Target, a NUDIX family hydrolase from Rikenellaceae: MKTIFFNSRSLILCGEDRPGDEDPGAVIMVDNGEEALSEAIRTIDTNESISRLYILCQNIEDTYNRLRTRFTEIDAAGGLVRDSNGQYLLILRNGIWDLPKGKREKGEDVAQTAIREVMEETGIPAPEEGQLICVTDHTYRRDGQFVLKHTHWYAMKLVQPCSTKPQTEEGITRTAWVPAGEIGNYASQSYPSIREVLHTAGLV

Starting binder, a nanobody: EVQLVESGGGLVQAGGSLRLSCAASGSISGLLTMGWYRQAPGKQRVVVASIFDSGLTLYSNSVKGRFTISRDNAKNTVYLQMNSLKPEDTAVYYCWLYILPRGNYWGQGTQVTVSS

Predicted structure:
Amino acid sequence: MKTIFFNSRSLILCGEDRPGDEDPGAVIMVDNGEEALSEAIRTIDTNESISRLYILCQNIEDTYNRLRTRFTEIDAAGGLVRDSNGQYLLILRNGIWDLPKGKREKGEDVAQTAIREVMEETGIPAPEEGQLICVTDHTYRRDGQFVLKHTHWYAMKLVQPCSTKPQTEEGITRTAWVPAGEIGNYASQSYPSIREVLHTAGLV
Amino acid sequence: EVQLVESGGGLVQAGGSLRLSCAASGSISGLLTMGWYRQAPGKQRVVVASIFDSGLTLYSNSVKGRFTISRDNAKNTVYLQMNSLKPEDTAVYYCWLYILPRGNYWGQGTQVTVSS
Repeated sequence: MKTIFFNSRSLILCGEDRPGDEDPGAVIMVDNGEEALSEAIRTIDTNESISRLYILCQNIEDTYNRLRTRFTEIDAAGGLVRDSNGQYLLILRNGIWDLPKGKREKGEDVAQTAIREVMEETGIPAPEEGQLICVTDHTYRRDGQFVLKHTHWYAMKLVQPCSTKPQTEEGITRTAWVPAGEIGNYASQSYPSIREVLHTAGLV
Repeated sequence: EVQLVESGGGLVQAGGSLRLSCAASGSISGLLTMGWYRQAPGKQRVVVASIFDSGLTLYSNSVKGRFTISRDNAKNTVYLQMNSLKPEDTAVYYCWLYILPRGNYWGQGTQVTVSS
């Protein structure tokens, strides 16, 4: 299963079996060619009553690669930082709980981006890079074009204690070190993509 | 085999100025970010200012407008110009480097004491 987020709504590539989603905002389409993929994007983009649009796929990777051709693609990266006390670093960005992240800059690989954005947005020194947790996809419009942003999420470890400084220029007003048992409260107040990261990391 | 030479700390009256410097040498291929952190007694270490290879600078809110970070890439040296010093700036100031792929490197620390 592969999800592309349209704000709080989702375009979901799944296998050939119909999903058991009874939400009245759930719509099912079939990948039977390129016109179906163009129609899927147009449908979720223009119909705000749709919360989830499923595309039934024979091959999810094939459908995803064909769908991507309709977007200008960019890379971003972020981190899920754990401290020596087993607590996780979350940020309050524009009133919504989030993880530190940002766009890749020229000359970086995505792991470098993740570490840099953590340092910029929270003021901590470089955490130790761990494994890739997942890649989340988010889309938006820029200059009349669809952009597909691939955010690469890394597990990270902060060994030396350090106070944070939220980057207020980016709309970050608070940081929090959150014990694993309390993550669910923060996840309920976060973006769907962040809940996916936290779920993949085994925290929710 | 990363060497950091810090200088410029000391005792100064409130309203005064100091300039910290930190020269990096040795195995510094991959040096991306330089900066300064400080630790007051009984407090955790916290960022003062950072300067990235892109030219981006970050300042803590408490020093913004009073402190200026700069770097000389030819000498691999970072500077912190500290103006309008206040007693609450009293701390040990640590030079900090971020070097790919190995991570963080810290100076031994330089005491800055601001008397009222």

The site on the target combined a helical stretch (Gln112, Ile115, Arg116, Met119, Glu120) with loop residues at Glu105, from Gly123 to Ala126, and between Gln160 and Glu169. Numbering is sequential along each chain and follows no antibody scheme.

At the start, the binder's CDR3 lay across the helix and the following loop, while its CDR2 residues Phe52, Leu56 and Leu58 gathered around target Glu120. The framework also took part: binder Tyr37 hydrogen-bonded to the backbone of target Gly123, binder Gln44 and Arg45 to target Ser163, and binder Lys64 formed a salt bridge with target Glu169. All structures and binding effects here were computed, not measured. Each variant was made by editing the template, meaning the best binder at that point.

As modelled, Y98V was a large loss for binding. In the binder's CDR3, Tyr98 had rested against target Ile115, Met119 and Ala126, whereas the valine variant could not be placed reliably. A short, branched side chain probably could not span the helix and loop as the ring had. The starting design remained the template.

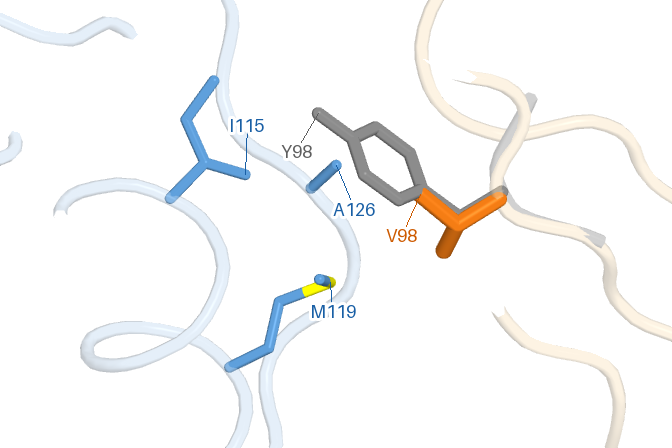
Y98V laid onto the template's pose, with the old side chain gray, the new one orange, and target Ile115, Met119 and Ala126 blue. The close-ups each come from a single predicted structure, whose polar contacts are dashed; a bond that most other predictions lack is treated as absent in the text.

Next came W96N, which was predicted to hurt binding badly. Trp96, also in CDR3, had covered target Met119 and Pro125, and with asparagine no dependable complex emerged. A small polar amide was likely a poor substitute for a broad ring on these two nonpolar residues. The edit was dropped.

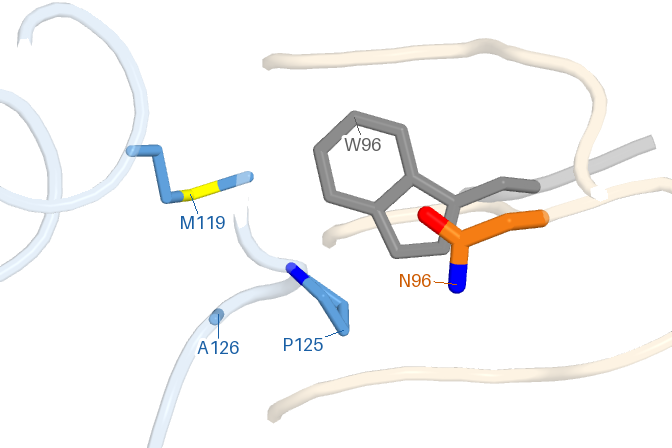
W96N beside target Met119, Pro125 and Ala126.

Relative to the template, Y98M greatly weakened the predicted association and was discarded. Methionine is hydrophobic and longer than valine, yet it too left the binder's position uncertain. This suggested that the patch formed by target Ile115, Met119 and Ala126 needed something of tyrosine's shape as well as a greasy surface.

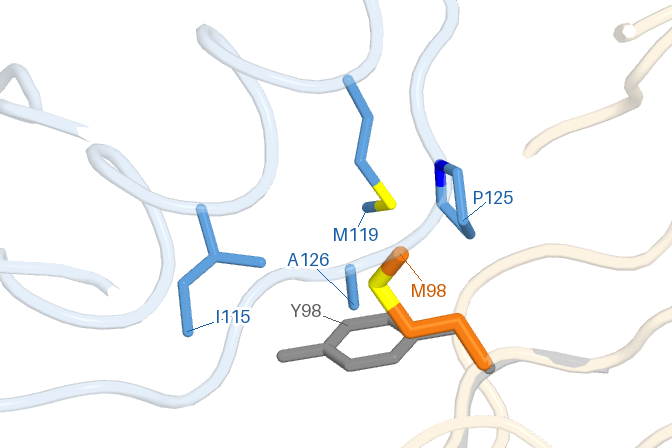
Y98M laid onto the template's pose, near target Ile115, Met119, Pro125 and Ala126.

In the predictions, N104F was a major loss for binding and was not kept. Asn104 of CDR3 had lain against target Pro125 and Ala126 and hydrogen-bonded to the Ala126 backbone. The phenylalanine variant had no trustworthy placement. Its ring cannot make that bond, and the extra bulk may also have been hard to fit.

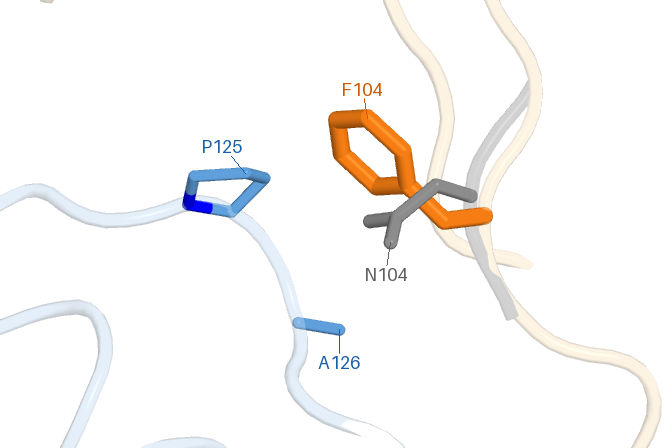
N104F laid onto the template's pose, by target Pro125 and Ala126.

The next variant was T33Q/F52R/L58S. It was predicted to help binding greatly and became the template. In CDR2, Phe52 had leaned on target Met119 and Glu120, whereas Arg52 formed salt bridges with target Glu105 and Glu120, despite the like charge of target Arg116 nearby. Binder Ser58 gave up leucine's contact with Glu120 and only grazed target Lys165. In CDR1, Thr33 had brushed target Met119, and Gln33 was similarly peripheral to target Arg116 and Met119.

Elsewhere, binder Gln44 gained contact with target Cys162, while binder Leu56, Trp96 and Tyr98 lost their packing on target Glu120, Pro125 and Ile115, respectively. Pairing a positive charge with the glutamates was a plausible source of the gain, but this variant alone could not separate the three edits.

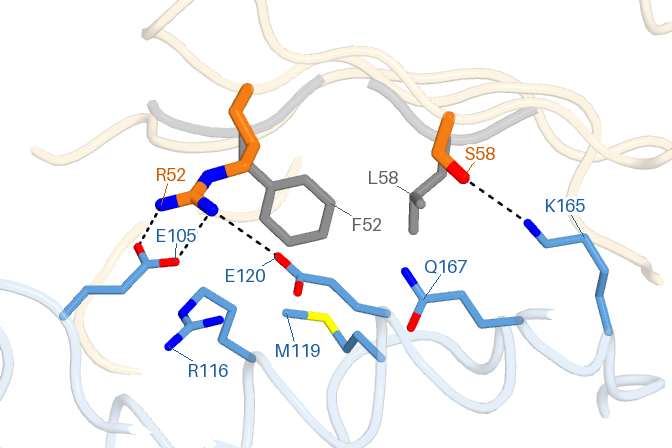
F52R and L58S among target Glu105, Arg116, Met119, Glu120 and Lys165.

Against the new template, Y98K sharply weakened the computed association and was rejected. Binder Tyr98 had packed against target Met119 and Ala126. The variant docked differently, with Lys98 hydrogen-bonding to the backbone of target Pro24 and Ala26 and touching Val27. A charge was probably unwelcome on the original nonpolar patch.

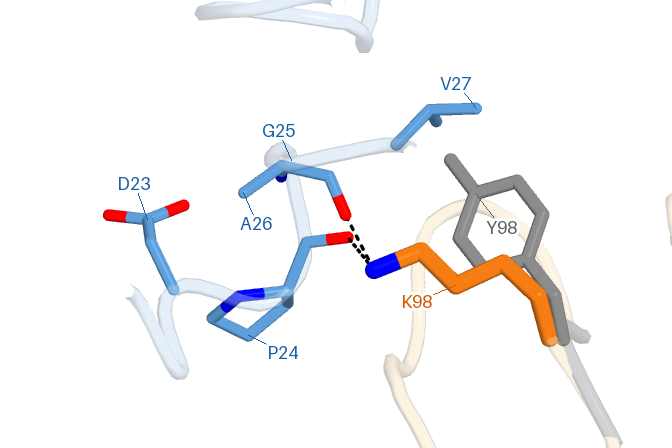
Y98K with the old binder laid onto the variant's pose, near target Pro24, Ala26 and Val27.

As computed, N104Y was a large loss for binding, so the template kept Asn104. No convincing arrangement replaced its fit against target Pro125 and Ala126. Tyrosine can hydrogen-bond, but its hydroxyl sits at the far end of a ring, probably too far out to reproduce the bond to the target backbone.

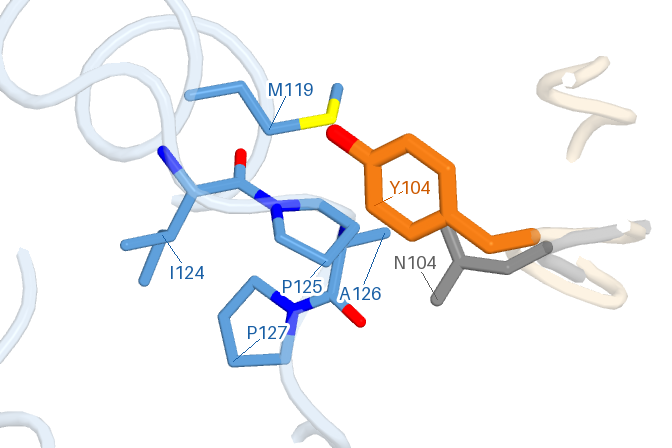
N104Y laid onto the template's pose, with target Met119 and Ile124 through Pro127.

Then came R52K, which left predicted binding about the same, and the template retained arginine. Binder Lys52 kept the salt bridge to target Glu120 but lost the one to Glu105, and it was no longer close to target Arg116. A hydrogen bond from binder Trp106 to target Gln160 also disappeared. A positive charge paired with Glu120 may have been sufficient, with reduced repulsion perhaps offsetting the losses.

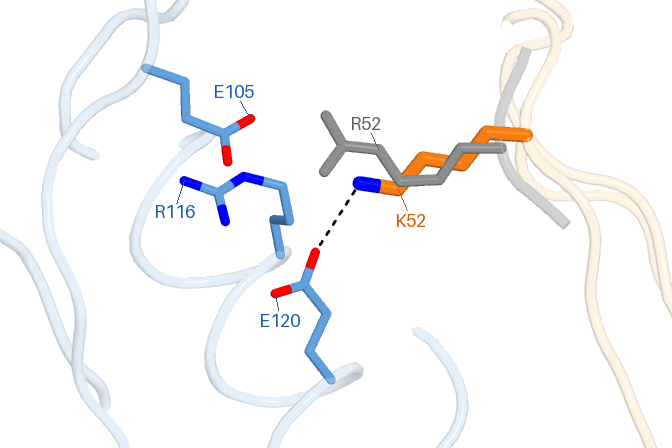
R52K beside target Glu105, Arg116 and Glu120.

Compared with the template, N104H weakened the modelled association severely and was set aside. Histidine is polar and smaller than the rings already tried, but it still gave no reliable complex. The hydrogen bond to the backbone of target Ala126, next to Pro125, may have depended on asparagine's particular size and geometry.

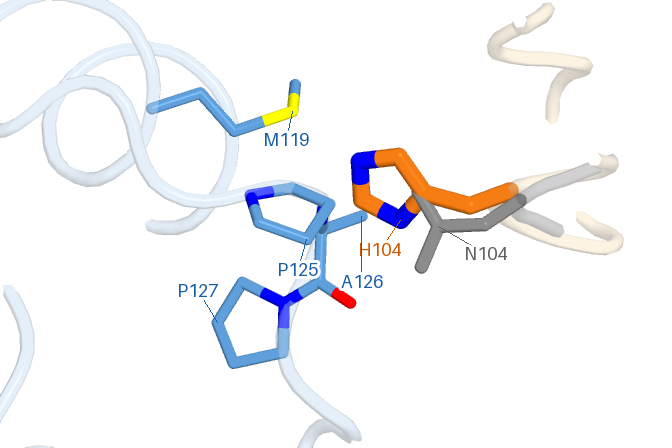
N104H laid onto the template's pose, near target Met119, Pro125, Ala126 and Pro127.

By prediction, R52L was a heavy loss for binding and was not adopted. Leucine could not form the salt bridges to target Glu105 and Glu120, and the binder shifted to a position where Leu52 touched target Glu39. Set beside the tolerated lysine, this pointed to charge as the useful property.

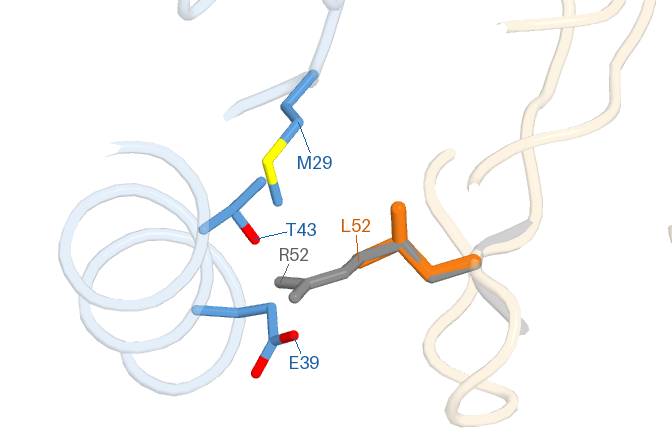
R52L with the old binder laid onto the variant's pose, near target Met29, Glu39 and Thr43.

The following variant, R52F, restored the starting residue. It was predicted to hurt binding greatly, and Arg52 stayed. The salt bridges vanished and the binder relocated, setting Phe52 against target Val27 and Met29. This reversal isolated position 52: Gln33 and Ser58 did not sustain the earlier gain once phenylalanine was back.

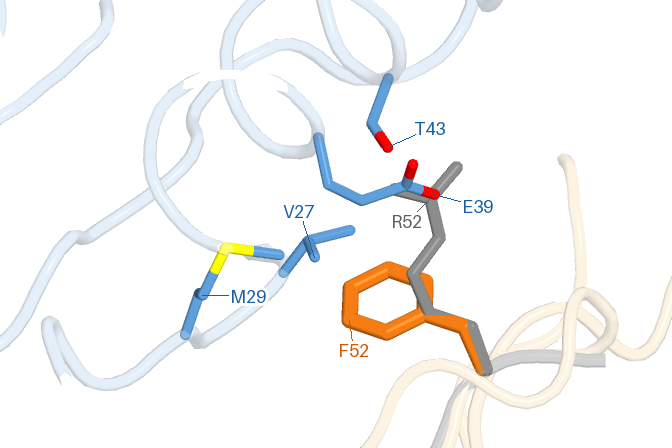
R52F with the old binder laid onto the variant's pose, near target Val27, Met29 and Glu39.

Relative to the template, R52L/Y59W/Y98R greatly weakened the predicted association and was dropped. In a different docking arrangement, binder Leu52 met target Met29 and Glu39. Binder Trp59, in CDR2 where tyrosine had only skimmed target Lys165, packed against target Asn32 and bonded to it through its own backbone. Binder Arg98 traded tyrosine's contacts with target Met119 and Ala126 for hydrogen bonds to the backbone of target Asp23, Pro24 and Ala26. R52L had already been damaging alone, so the shares of the other edits were unknown.

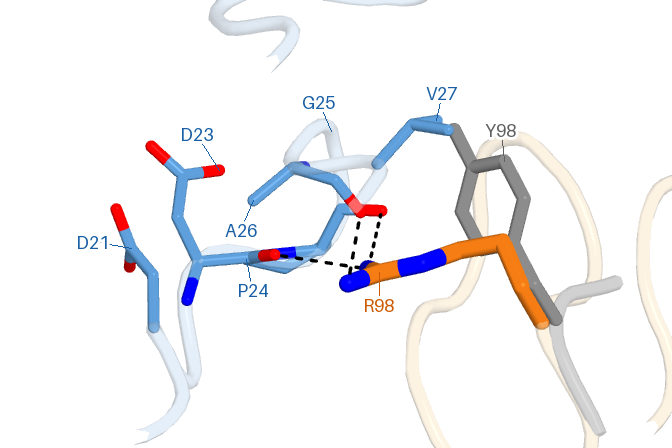
Y98R with the old binder laid onto the variant's pose, near target Asp23, Pro24 and Ala26.

As modelled, S58L was a gain for binding and was carried forward. Where binder Ser58 had scarcely reached target Lys165, the restored leucine again lay against target Glu120, plausibly covering the nonpolar stem of the glutamate while binder Arg52 paired with its charged tip. The earlier triple edit had thus probably succeeded in spite of L58S, a reason to retest grouped edits singly.

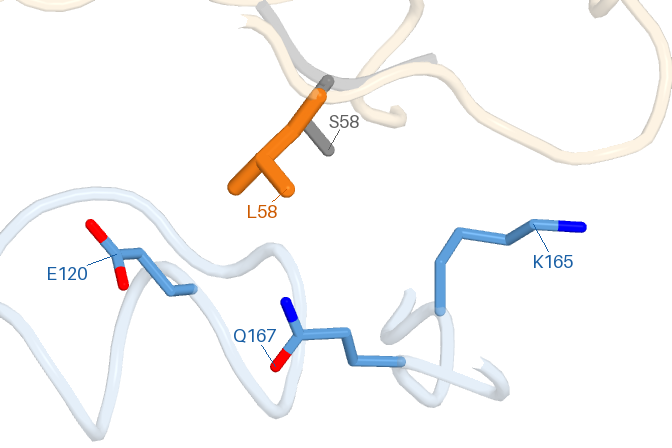
S58L beside target Glu120, Lys165 and Gln167.

Next was L100F. It was predicted to help binding and joined the template. Both leucine and phenylalanine at this CDR3 position rested on target Gln112, but a flat ring may have offered the glutamine a broader surface. Binder Tyr37 also gained a hydrogen bond to the backbone of target Ile124, so some of the benefit may have come from a small adjustment of the wider interface.

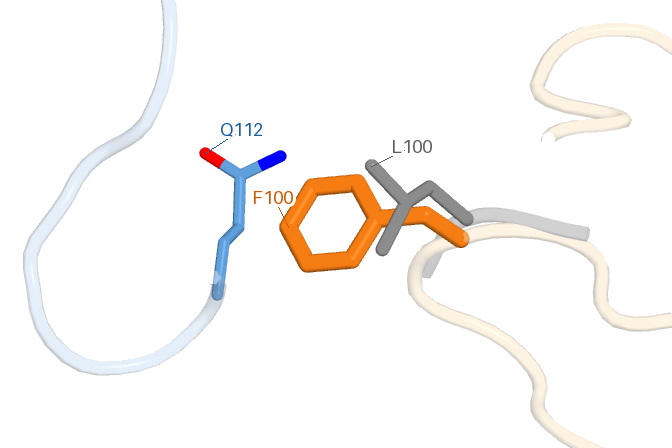
L100F beside target Gln112.

Against this template, R52H strongly weakened the computed association and was rejected. Binder Arg52 had bridged target Glu105 and Glu120 and by now also packed against target Arg116, whereas the histidine variant could not be docked with confidence. Histidine is shorter and mostly uncharged at neutral pH, which fitted the apparent need for a long, positive side chain.

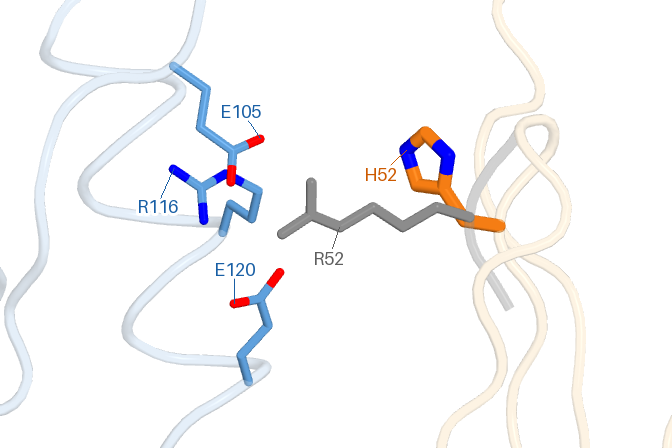
R52H with target Glu105, Arg116 and Glu120.

In the predictions, W96Y was a loss for binding, and the template kept tryptophan. Binder Tyr96 held on to target Met119 and added both contact with Pro125 and a hydrogen bond to the Ala126 backbone, while binder Tyr98 regained target Ile115. However, binder Tyr37 and Trp106 lost their hydrogen bonds to target Ile124 and Gln160, respectively, and binder Asn104 came off target Pro125. These losses elsewhere may have outweighed the local gains.

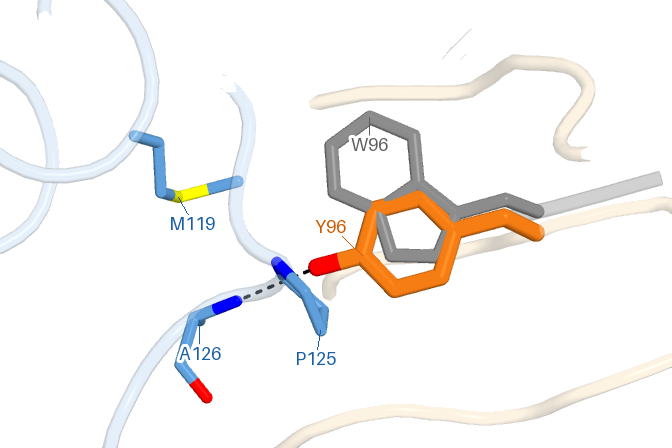
W96Y beside target Met119, Pro125 and Ala126.

Then came L58F/Y98W/N104S, which was predicted to hurt binding badly and was discarded. It enlarged binder Leu58, on target Glu120, and binder Tyr98, on target Met119 and Ala126, while shortening the side chain bonded to the Ala126 backbone. With no reliable structure and none of these edits tried alone, the cause could not be assigned.

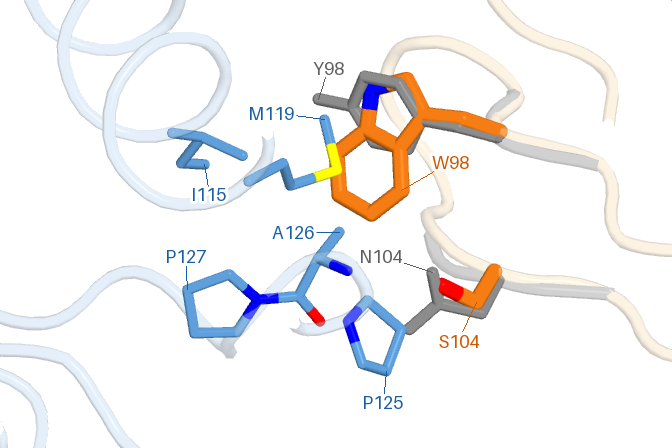
Y98W and N104S laid onto the template's pose, near target Ile115, Met119, Pro125 and Ala126.

Relative to the template, now carrying Leu58 and Phe100, a repeat of N104Y greatly weakened the predicted association and was not kept. Replacing the asparagine that lay on target Pro125 and Ala126 again left the binder without a credible placement. The improvements elsewhere had apparently not made a ring acceptable here.

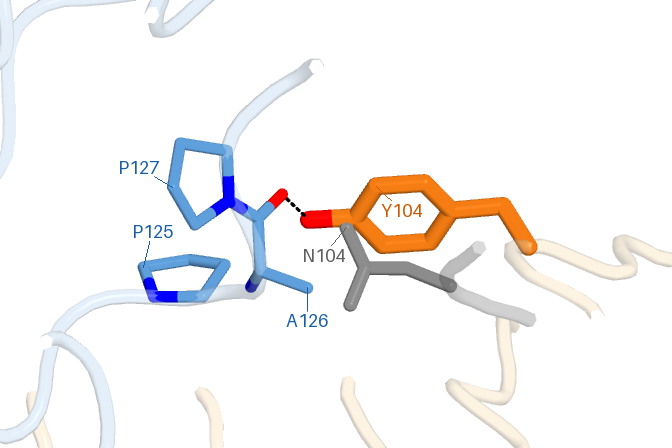
N104Y beside target Pro125, Ala126 and Pro127.

The best design overall carried T33Q/F52R/L100F, with position 58 back at leucine. Its interface was modelled with confidence, and it was predicted to bind far better than the start.

Final binder: EVQLVESGGGLVQAGGSLRLSCAASGSISGLLQMGWYRQAPGKQRVVVASIRDSGLTLYSNSVKGRFTISRDNAKNTVYLQMNSLKPEDTAVYYCWLYIFPRGNYWGQGTQVTVSS

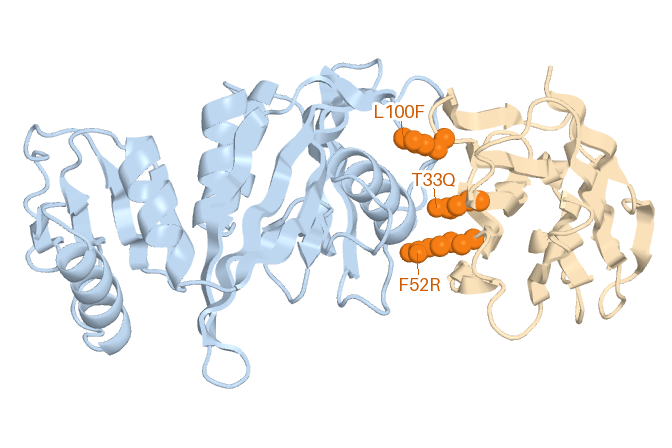
The whole final complex, with the target pale blue, the binder pale orange and the side chains that differ from the start as orange spheres.

For this target, the predictions favored a long, positive side chain at binder position 52, arginine or lysine, paired with target Glu120, and leucine at 58 against the same glutamate. In CDR3 they favored Trp96 and Tyr98 over target Met119, phenylalanine at 100 on target Gln112, and the compact Asn104 bonded to the backbone of target Ala126. Binder Gln33 was never tested alone, so its value remained open. Framework residues Tyr37, Gln44 to Val47, Asn61, Lys64 and Trp106 met the target's loops in the final model but were never edited.

The predictions argued against uncharged residues at binder position 52, serine at 58, asparagine or tyrosine at 96, valine, methionine or lysine at 98, and rings at 104. They also favored keeping the binder on this helix and its neighboring loops, since every variant that docked elsewhere fared much worse despite its new contacts.